The target was rod shape-determining protein RodA, from Eikenella corrodens.

Target sequence: MLIQEHQPTSACHIDHYQPGQIEIDGHTYRQAVLLDGGGGVQTVNLHSAAELQAADLALAAASRPEVILIGTGERQQFLHPRIAAAASGIGVECMHTAAAVRTYLLLQSEGRRIWAWLWP

Starting minibinder sequence: DEEEEEELREYIEDFLRRFERWKRAGFSRELMKYLLENMLEEYRGMPNFFEFEELYEEFMEEI

Predicted structure:
Amino acid sequence: MLIQEHQPTSACHIDHYQPGQIEIDGHTYRQAVLLDGGGGVQTVNLHSAAELQAADLALAAASRPEVILIGTGERQQFLHPRIAAAASGIGVECMHTAAAVRTYLLLQSEGRRIWAWLWP
Amino acid sequence: DEEEEEELREYIEDFLRRFERWKRAGFSRELMKYLLENMLEEYRGMPNFFEFEELYEEFMEEI
């Protein structure tokens, strides 16, 4: 008998954020993470959001999220609009991470699929 | 300088485009209000911040 699996696309639960650490699904991360909309968390080796390139945004857009969300850490860092444009019509929202976490929760509560890079 | 001025104009255009995208996506008023507040704070340090403030107030009344 085939048991119906829980869909792996359930969004991660961001439990807590403070500068320098993000707690997701009971795990603490002290480096950048990627939440790709599928329920998994990947660590990211980019030092800051300023290192994101057009190719990174294009790759994120290829997964067809409804929103690409970027939390830049404790300090606001800008993603140049020309880099964001590589997301080809997918909305890109960039803000410091405390705001990004709240935005993630609001988007999640509205059932939106979210691709998120978060720097602690 | 000329590069800085061009960048400031691009940020104003970005502000306008992001608001239009939220409306097209059908985001709730609560979500759009929060995004608008965050976007305004994103630009607080800009030399032309008053332009973002004017847009912010206009858009808050629209939603």

Every structure and binding outcome here was computed rather than measured.

## Mutant 1: Asp14Tyr and Asn38Phe

With Asp14Tyr and Asn38Phe installed, the binder was predicted to be far inferior to the starting design. Asp14, on the first helix, had rested against the target's Pro81; tyrosine gave that up and only grazed Ala84 and Val92. On the second helix, phenylalanine kept Asn38's contact with target Met95 and added His96 and Ala99. So touching more of the target was no guarantee of improvement, and the starting sequence remained our working design.

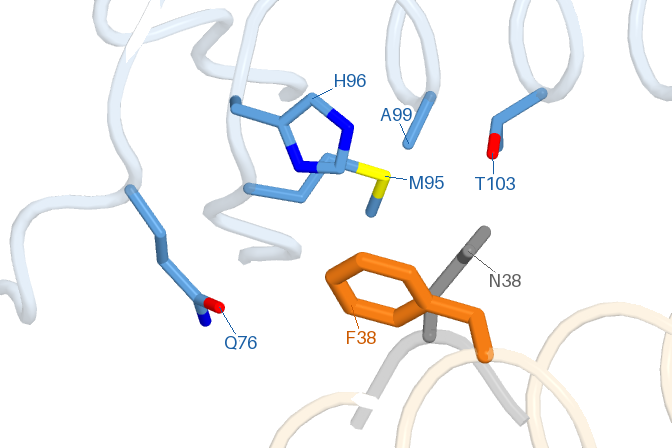
Asn38Phe near target Met95, His96 and Ala99, with the old side chain gray, the new one orange and target residues blue. Each close-up shows one of several predicted models, with close polar atoms joined by dashes; only those that persist from model to model count as bonds in the text.

## Mutant 2: Glu10Lys and Phe27Leu

The Glu10Lys, Phe27Leu mutant was likely to bind far less avidly than the working design. Reversing the charge at position 10 broke a salt bridge to the target's Arg82. Phe27, in the loop between the first two helices, had nestled against target Val67, Leu107 and Arg112, whereas the smaller leucine reached only Arg112. Either loss could have mattered.

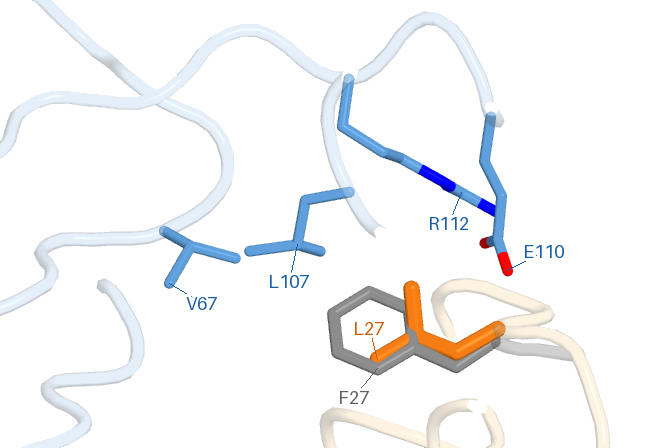
Phe27Leu beside target Val67, Leu107 and Arg112.

## Mutant 3: Arg21Leu and Phe27Asp

The Arg21Leu, Phe27Asp mutant behaved in the model as a severely compromised binder. It could not be placed reliably on the target, so we had no new contacts to read. Arg21 had merely brushed the target's Gly89 and Gly91. The likelier culprit was aspartate, which put a charge where a ring had covered nonpolar surface.

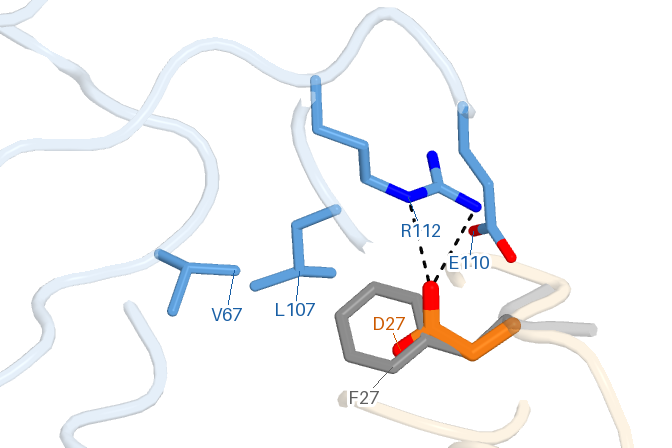
Phe27Asp with target Val67, Leu107 and Arg112.

## Mutant 4: Arg21Phe and Tyr34His

Carrying Arg21Phe and Tyr34His, the binder was predicted to bind better, and it became the working design. Phe21 lay against the target's Ile90 and Gly91, plausibly because glycine leaves room for a flat ring. His34 kept tyrosine's contacts with target Arg102, Thr103 and Leu106 and added a hydrogen bond to Thr103.

Elsewhere, the binder's Asn38 also bonded to Thr103 and its Met46 met target Phe78, although its Glu30 came near the like-charged Glu110. We could not divide the credit between the replacements.

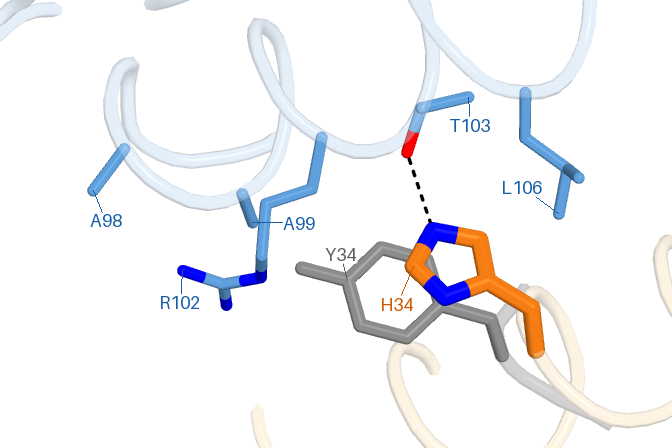
Tyr34His beside target Arg102, Thr103 and Leu106.

## Mutant 5: Phe27Leu and Asn38Asp

The model said Phe27Leu with Asn38Asp greatly weakened the interface, leaving no trustworthy arrangement of the complex. Leucine had already fallen short of the target's Val67 and Leu107 in mutant 2. Aspartate, which cannot donate a hydrogen bond as asparagine does, may also have disturbed the link to target Thr103.

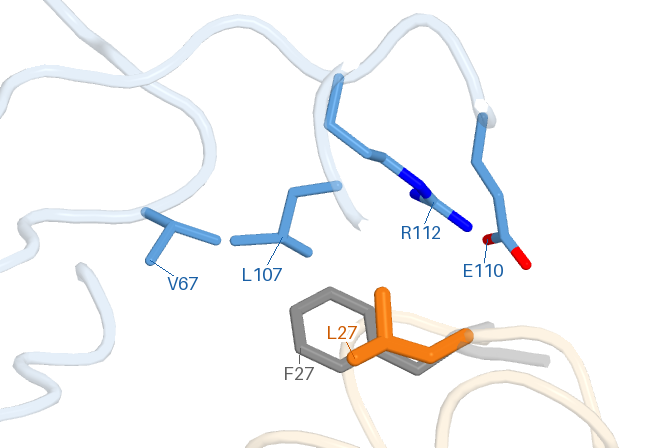
Phe27Leu near target Val67, Leu107, Glu110 and Arg112.

## Mutant 6: Phe21Met and Leu35His

Phe21Met with Leu35His sharply weakened predicted binding. Methionine still covered the target's Ile90 and Gly91, and reached Gly89 too. But where Leu35 had pressed against target Glu93, histidine hardly made contact, and the binder's Ala25 lost its backbone hydrogen bond to Arg112. Perhaps a polar ring fitted poorly in leucine's place, though methionine could not be cleared.

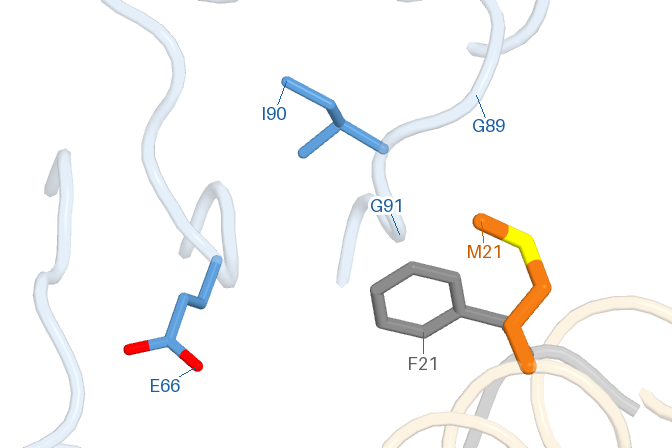
Phe21Met alongside target Gly89, Ile90 and Gly91.

## Mutant 7: Ala25Val and Leu35Ile

With Ala25Val and Leu35Ile installed, the binder was expected to be about equivalent, so the working design stood. Isoleucine, similar to leucine in size and greasiness, preserved the contact with target Glu93. Valine lost the backbone bond to target Arg112. Other changes may have compensated: the binder's Tyr11, Phe21 and Trp22 picked up His80, Gly89 and Val67, respectively, and its Glu30 no longer crowded Glu110.

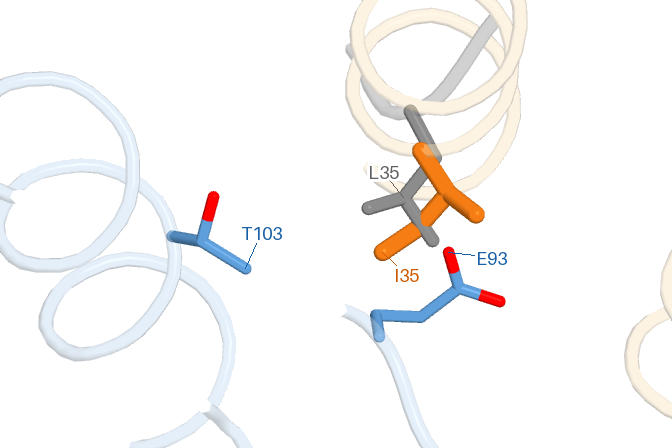
Leu35Ile near target Glu93 and Thr103.

## Mutant 8: Tyr11Asn and Glu42Gln

The Tyr11Asn, Glu42Gln mutant was likely to bind about as well as the working design, and was not adopted. Tyr11 had leaned on the target's Phe78 and Pro81; asparagine just skimmed Pro81, and the binder's Met46 also left Phe78. Gln42, however, stayed against target Gln76 and Phe78 while hydrogen bonding to the backbone of Cys94. That bond, and relief of the Glu30 repulsion, may have balanced the losses.

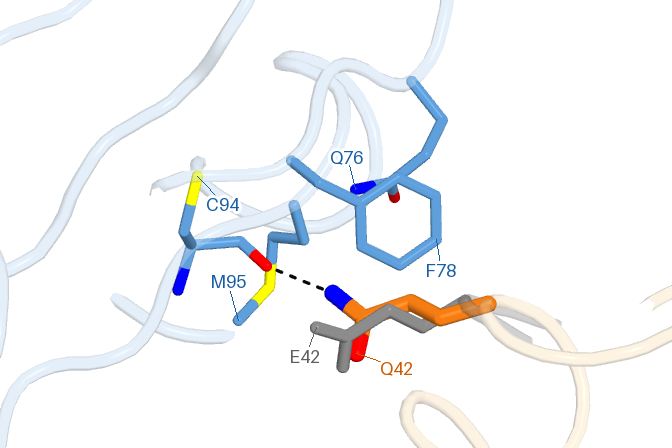
Glu42Gln among target Gln76, Phe78, Cys94 and Met95.

## Mutant 9: Arg18Tyr and Leu35Arg

The Arg18Tyr, Leu35Arg mutant was modelled as a badly compromised binder, with no dependable docking position. Both original residues had met the target's Glu93, Arg18 through a salt bridge and Leu35 through close packing. You might expect the new arginine to take over the bridge, but a long, charged side chain may simply not have fitted there.

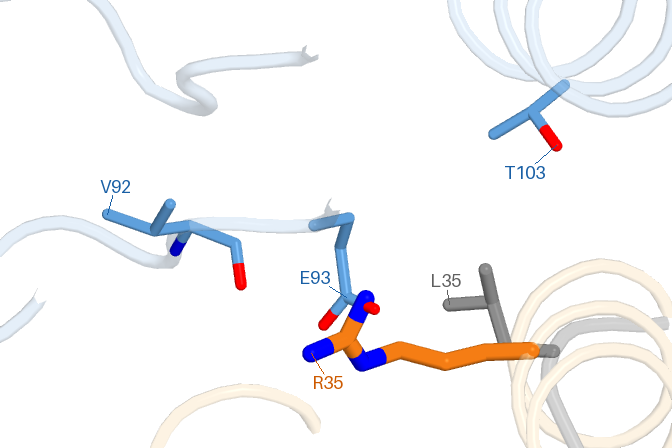
Leu35Arg, laid onto the earlier design's pose, near target Val92, Glu93 and Thr103.

## Mutant 10: Tyr11Asn and Phe27Tyr

Carrying Tyr11Asn and Phe27Tyr, the binder was predicted to bind far worse. Asn11 kept the target's Phe78 but not Pro81, while Tyr27 kept Leu107 and Arg112 but not Val67. Because Tyr11Asn had been tolerated in mutant 8, albeit with a different partner, suspicion fell on position 27. Even one added hydroxyl may have been unwelcome in that nonpolar spot.

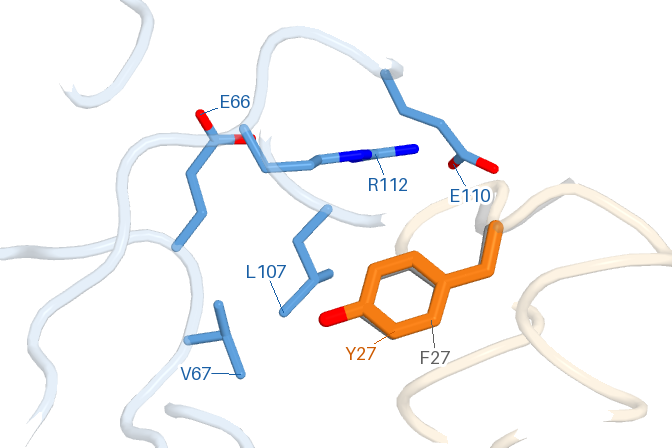
Phe27Tyr beside target Val67, Leu107 and Arg112.

## Mutant 11: Arg18Thr and Phe27Trp

According to the model, Arg18Thr with Phe27Trp greatly weakened the interface. Short, uncharged threonine could not maintain the salt bridge to the target's Glu93. Tryptophan retained all of phenylalanine's partners, yet the binder's nearby Ala25 lost its backbone bond to Arg112. The bigger ring may have nudged the loop, but the missing bridge was an equally reasonable explanation.

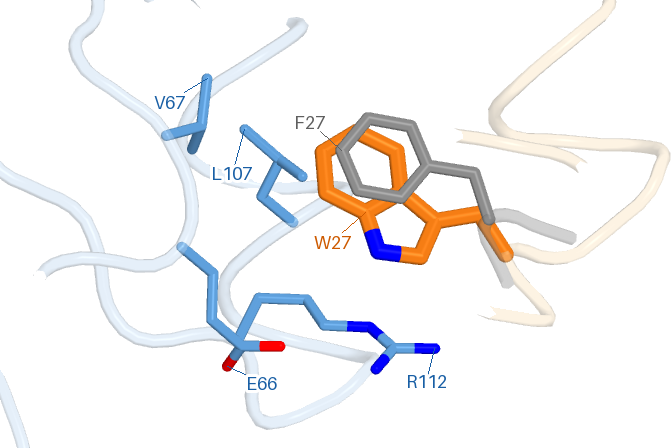
Phe27Trp with target Glu66, Val67, Leu107 and Arg112.

## Mutant 12: Glu10Leu and Phe21Arg

Glu10Leu with Phe21Arg weakened predicted binding. Leucine traded the salt bridge to target Arg82 for contact with Pro81. Arginine, back at position 21, only skirted the target's Gly89, Ile90 and Gly91, consistent with a ring suiting that surface better. New hydrogen bonds, from the binder's Glu7 to His80 and its Arg18 to the Val92 backbone, did not make up the difference.

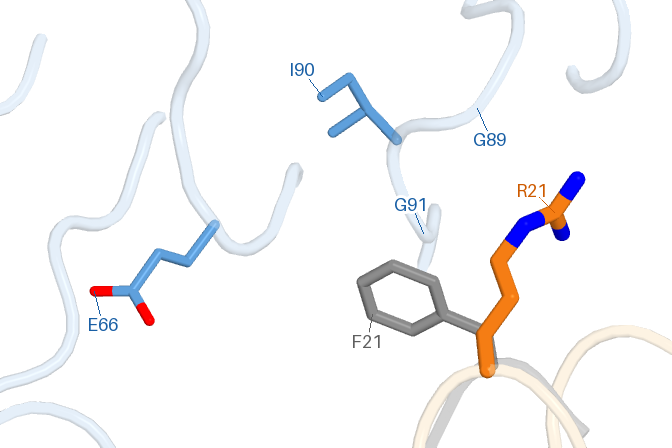
Phe21Arg near target Gly89, Ile90 and Gly91.

## Mutant 13: Ala25Leu and Leu31Ala

With Ala25Leu and Leu31Ala installed, the binder was expected to be far inferior. Leu25 kept the backbone bond to the target's Arg112 and gained contact with Glu66. Leu31, however, had sat against Leu106, Leu107 and Glu110 on a target helix, and alanine scarcely reached them. The resulting gap in the hydrophobic packing seemed the more probable cause.

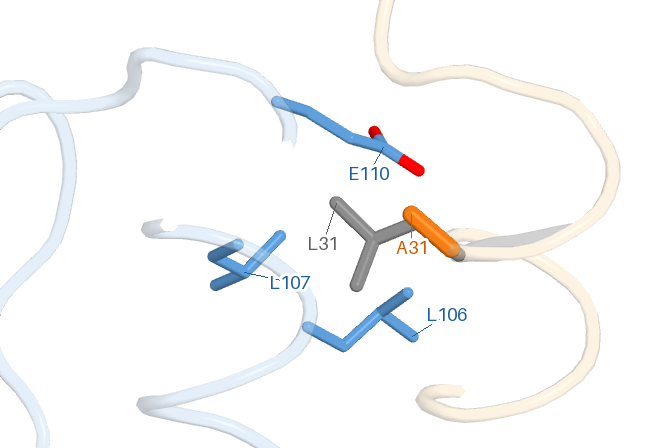
Leu31Ala facing target Leu106, Leu107 and Glu110.

## Mutant 14: Leu31Glu and Leu35Glu

The Leu31Glu, Leu35Glu mutant was likely to bind far less avidly, and the model found no convincing complex. The two leucines had adjoined the target's Glu110 and Glu93, respectively. Each replacement therefore removed a hydrophobic side chain and presumably set one negative charge against another.

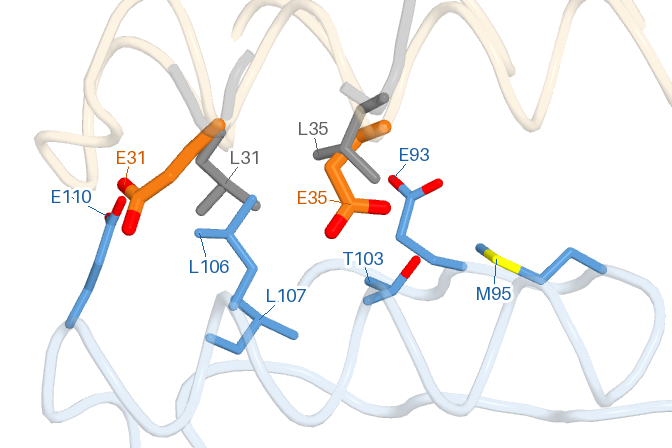
Leu31Glu and Leu35Glu, laid onto the earlier design's pose, near target Glu93, Leu106, Leu107 and Glu110.

## Mutant 15: Glu10Tyr and Leu31His

The Glu10Tyr, Leu31His mutant behaved computationally as a much poorer binder, again without a reliable placement. Tyrosine removed the charge that had paired with target Arg82, and histidine offered a polar ring to target Leu106 and Leu107. As with alanine and glutamate, the result suggested that position 31 needed nonpolar bulk.

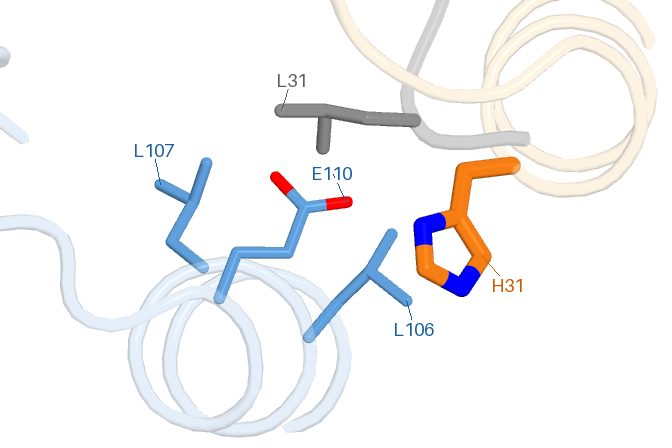
Leu31His beside target Leu106, Leu107 and Glu110.

## Mutant 16: Asp14His and Met46Trp

Carrying Asp14His and Met46Trp, the binder was predicted to bind better, and both joined the working design. The partners were unchanged: His14 rested on the target's Pro81, and Trp46, in a loop, on its Phe78. Rings may have offered broader faces to those two cyclic side chains. The binder's Ser28 also gained a backbone hydrogen bond to target Glu110, and Glu30's repulsion eased. Neither replacement was tested alone.

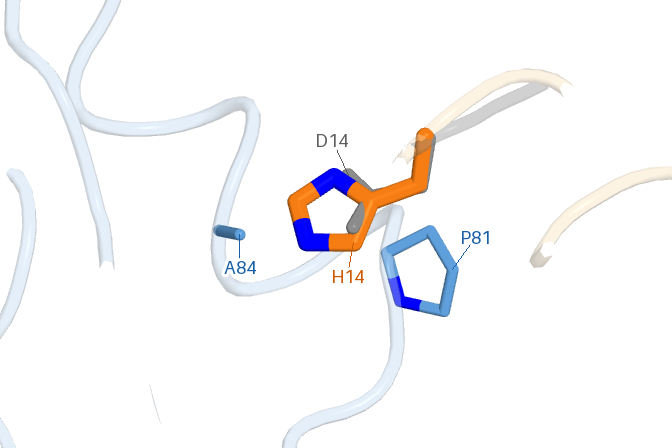
Asp14His next to target Pro81 and Ala84.

## Mutant 17: Glu10Leu and Trp46Gln

The model said Glu10Leu with Trp46Gln greatly weakened the interface. By now Glu10 only brushed the target's His80, Pro81 and Arg82, so there was no salt bridge to lose. Leucine settled against Pro81, and glutamine still touched target Phe78. The contacts did not explain the drop, though losing the large aromatic face was one possibility.

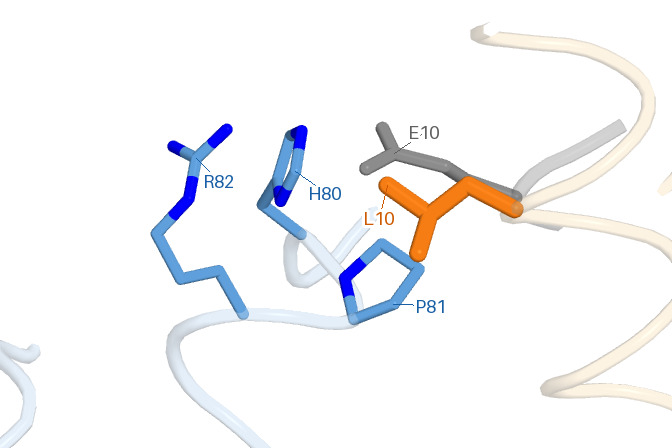
Glu10Leu near target His80, Pro81 and Arg82.

## Mutant 18: Arg18Leu and Trp22Arg

Arg18Leu with Trp22Arg had little effect on predicted binding, and the working design was retained. Leu18 gave up the salt bridge to target Glu93 but lay against that residue and Gly91. Arg22 formed the bridge instead, replacing tryptophan's hydrogen bond and packing. Farther away, the binder's Glu42 shifted from Gln76 and Phe78 to Met95. Apparently the positive charge could come from the next turn of the helix.

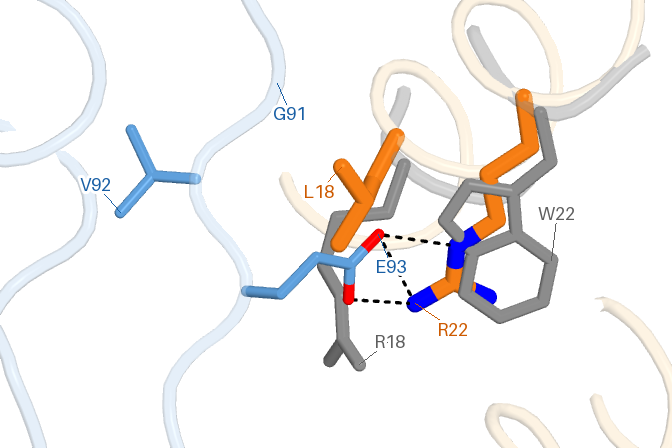
Arg18Leu and Trp22Arg around target Gly91, Val92 and Glu93.

## What this target wants

The best design was mutant 16, which carried Asp14His, Arg21Phe, Tyr34His and Met46Trp. It was predicted to bind far better than the starting design, with a confidently modelled interface.

Final sequence: DEEEEEELREYIEHFLRRFEFWKRAGFSRELMKHLLENMLEEYRGWPNFFEFEELYEEFMEEI

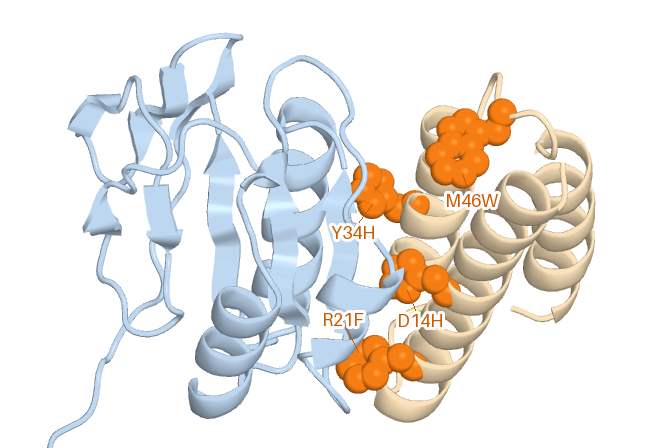
The final complex, with the target pale blue, the binder pale orange and side chains that differ from the start as orange spheres.

Because replacements came in pairs, the preferences at single positions were inferences. The predictions favored a hydrophobic center: the binder's Phe27 against target Val67, Leu107 and Arg112, its Leu31 against Leu106 and Leu107, and leucine or isoleucine at position 35. Around it, they favored an arginine for target Glu93, from position 18 or 22, and hydrogen bonds from the binder's loop at 25 to 28 to Arg112 and Glu110.

They also favored rings elsewhere on the binder: Phe21 over target Ile90 and Gly91, His34 bonded to Thr103, His14 on Pro81 and Trp46 on Phe78. Binder positions 11, 25 and 42 appeared more forgiving.

What the predictions disfavored was replacing Phe27, even with another aromatic residue, shrinking Leu31, putting polar or charged groups at 31 or 35, and leaving target Glu93 without a positive partner. Every mutant that replaced the binder's Glu10 also fared worse, although its salt bridge could not account for all of those results.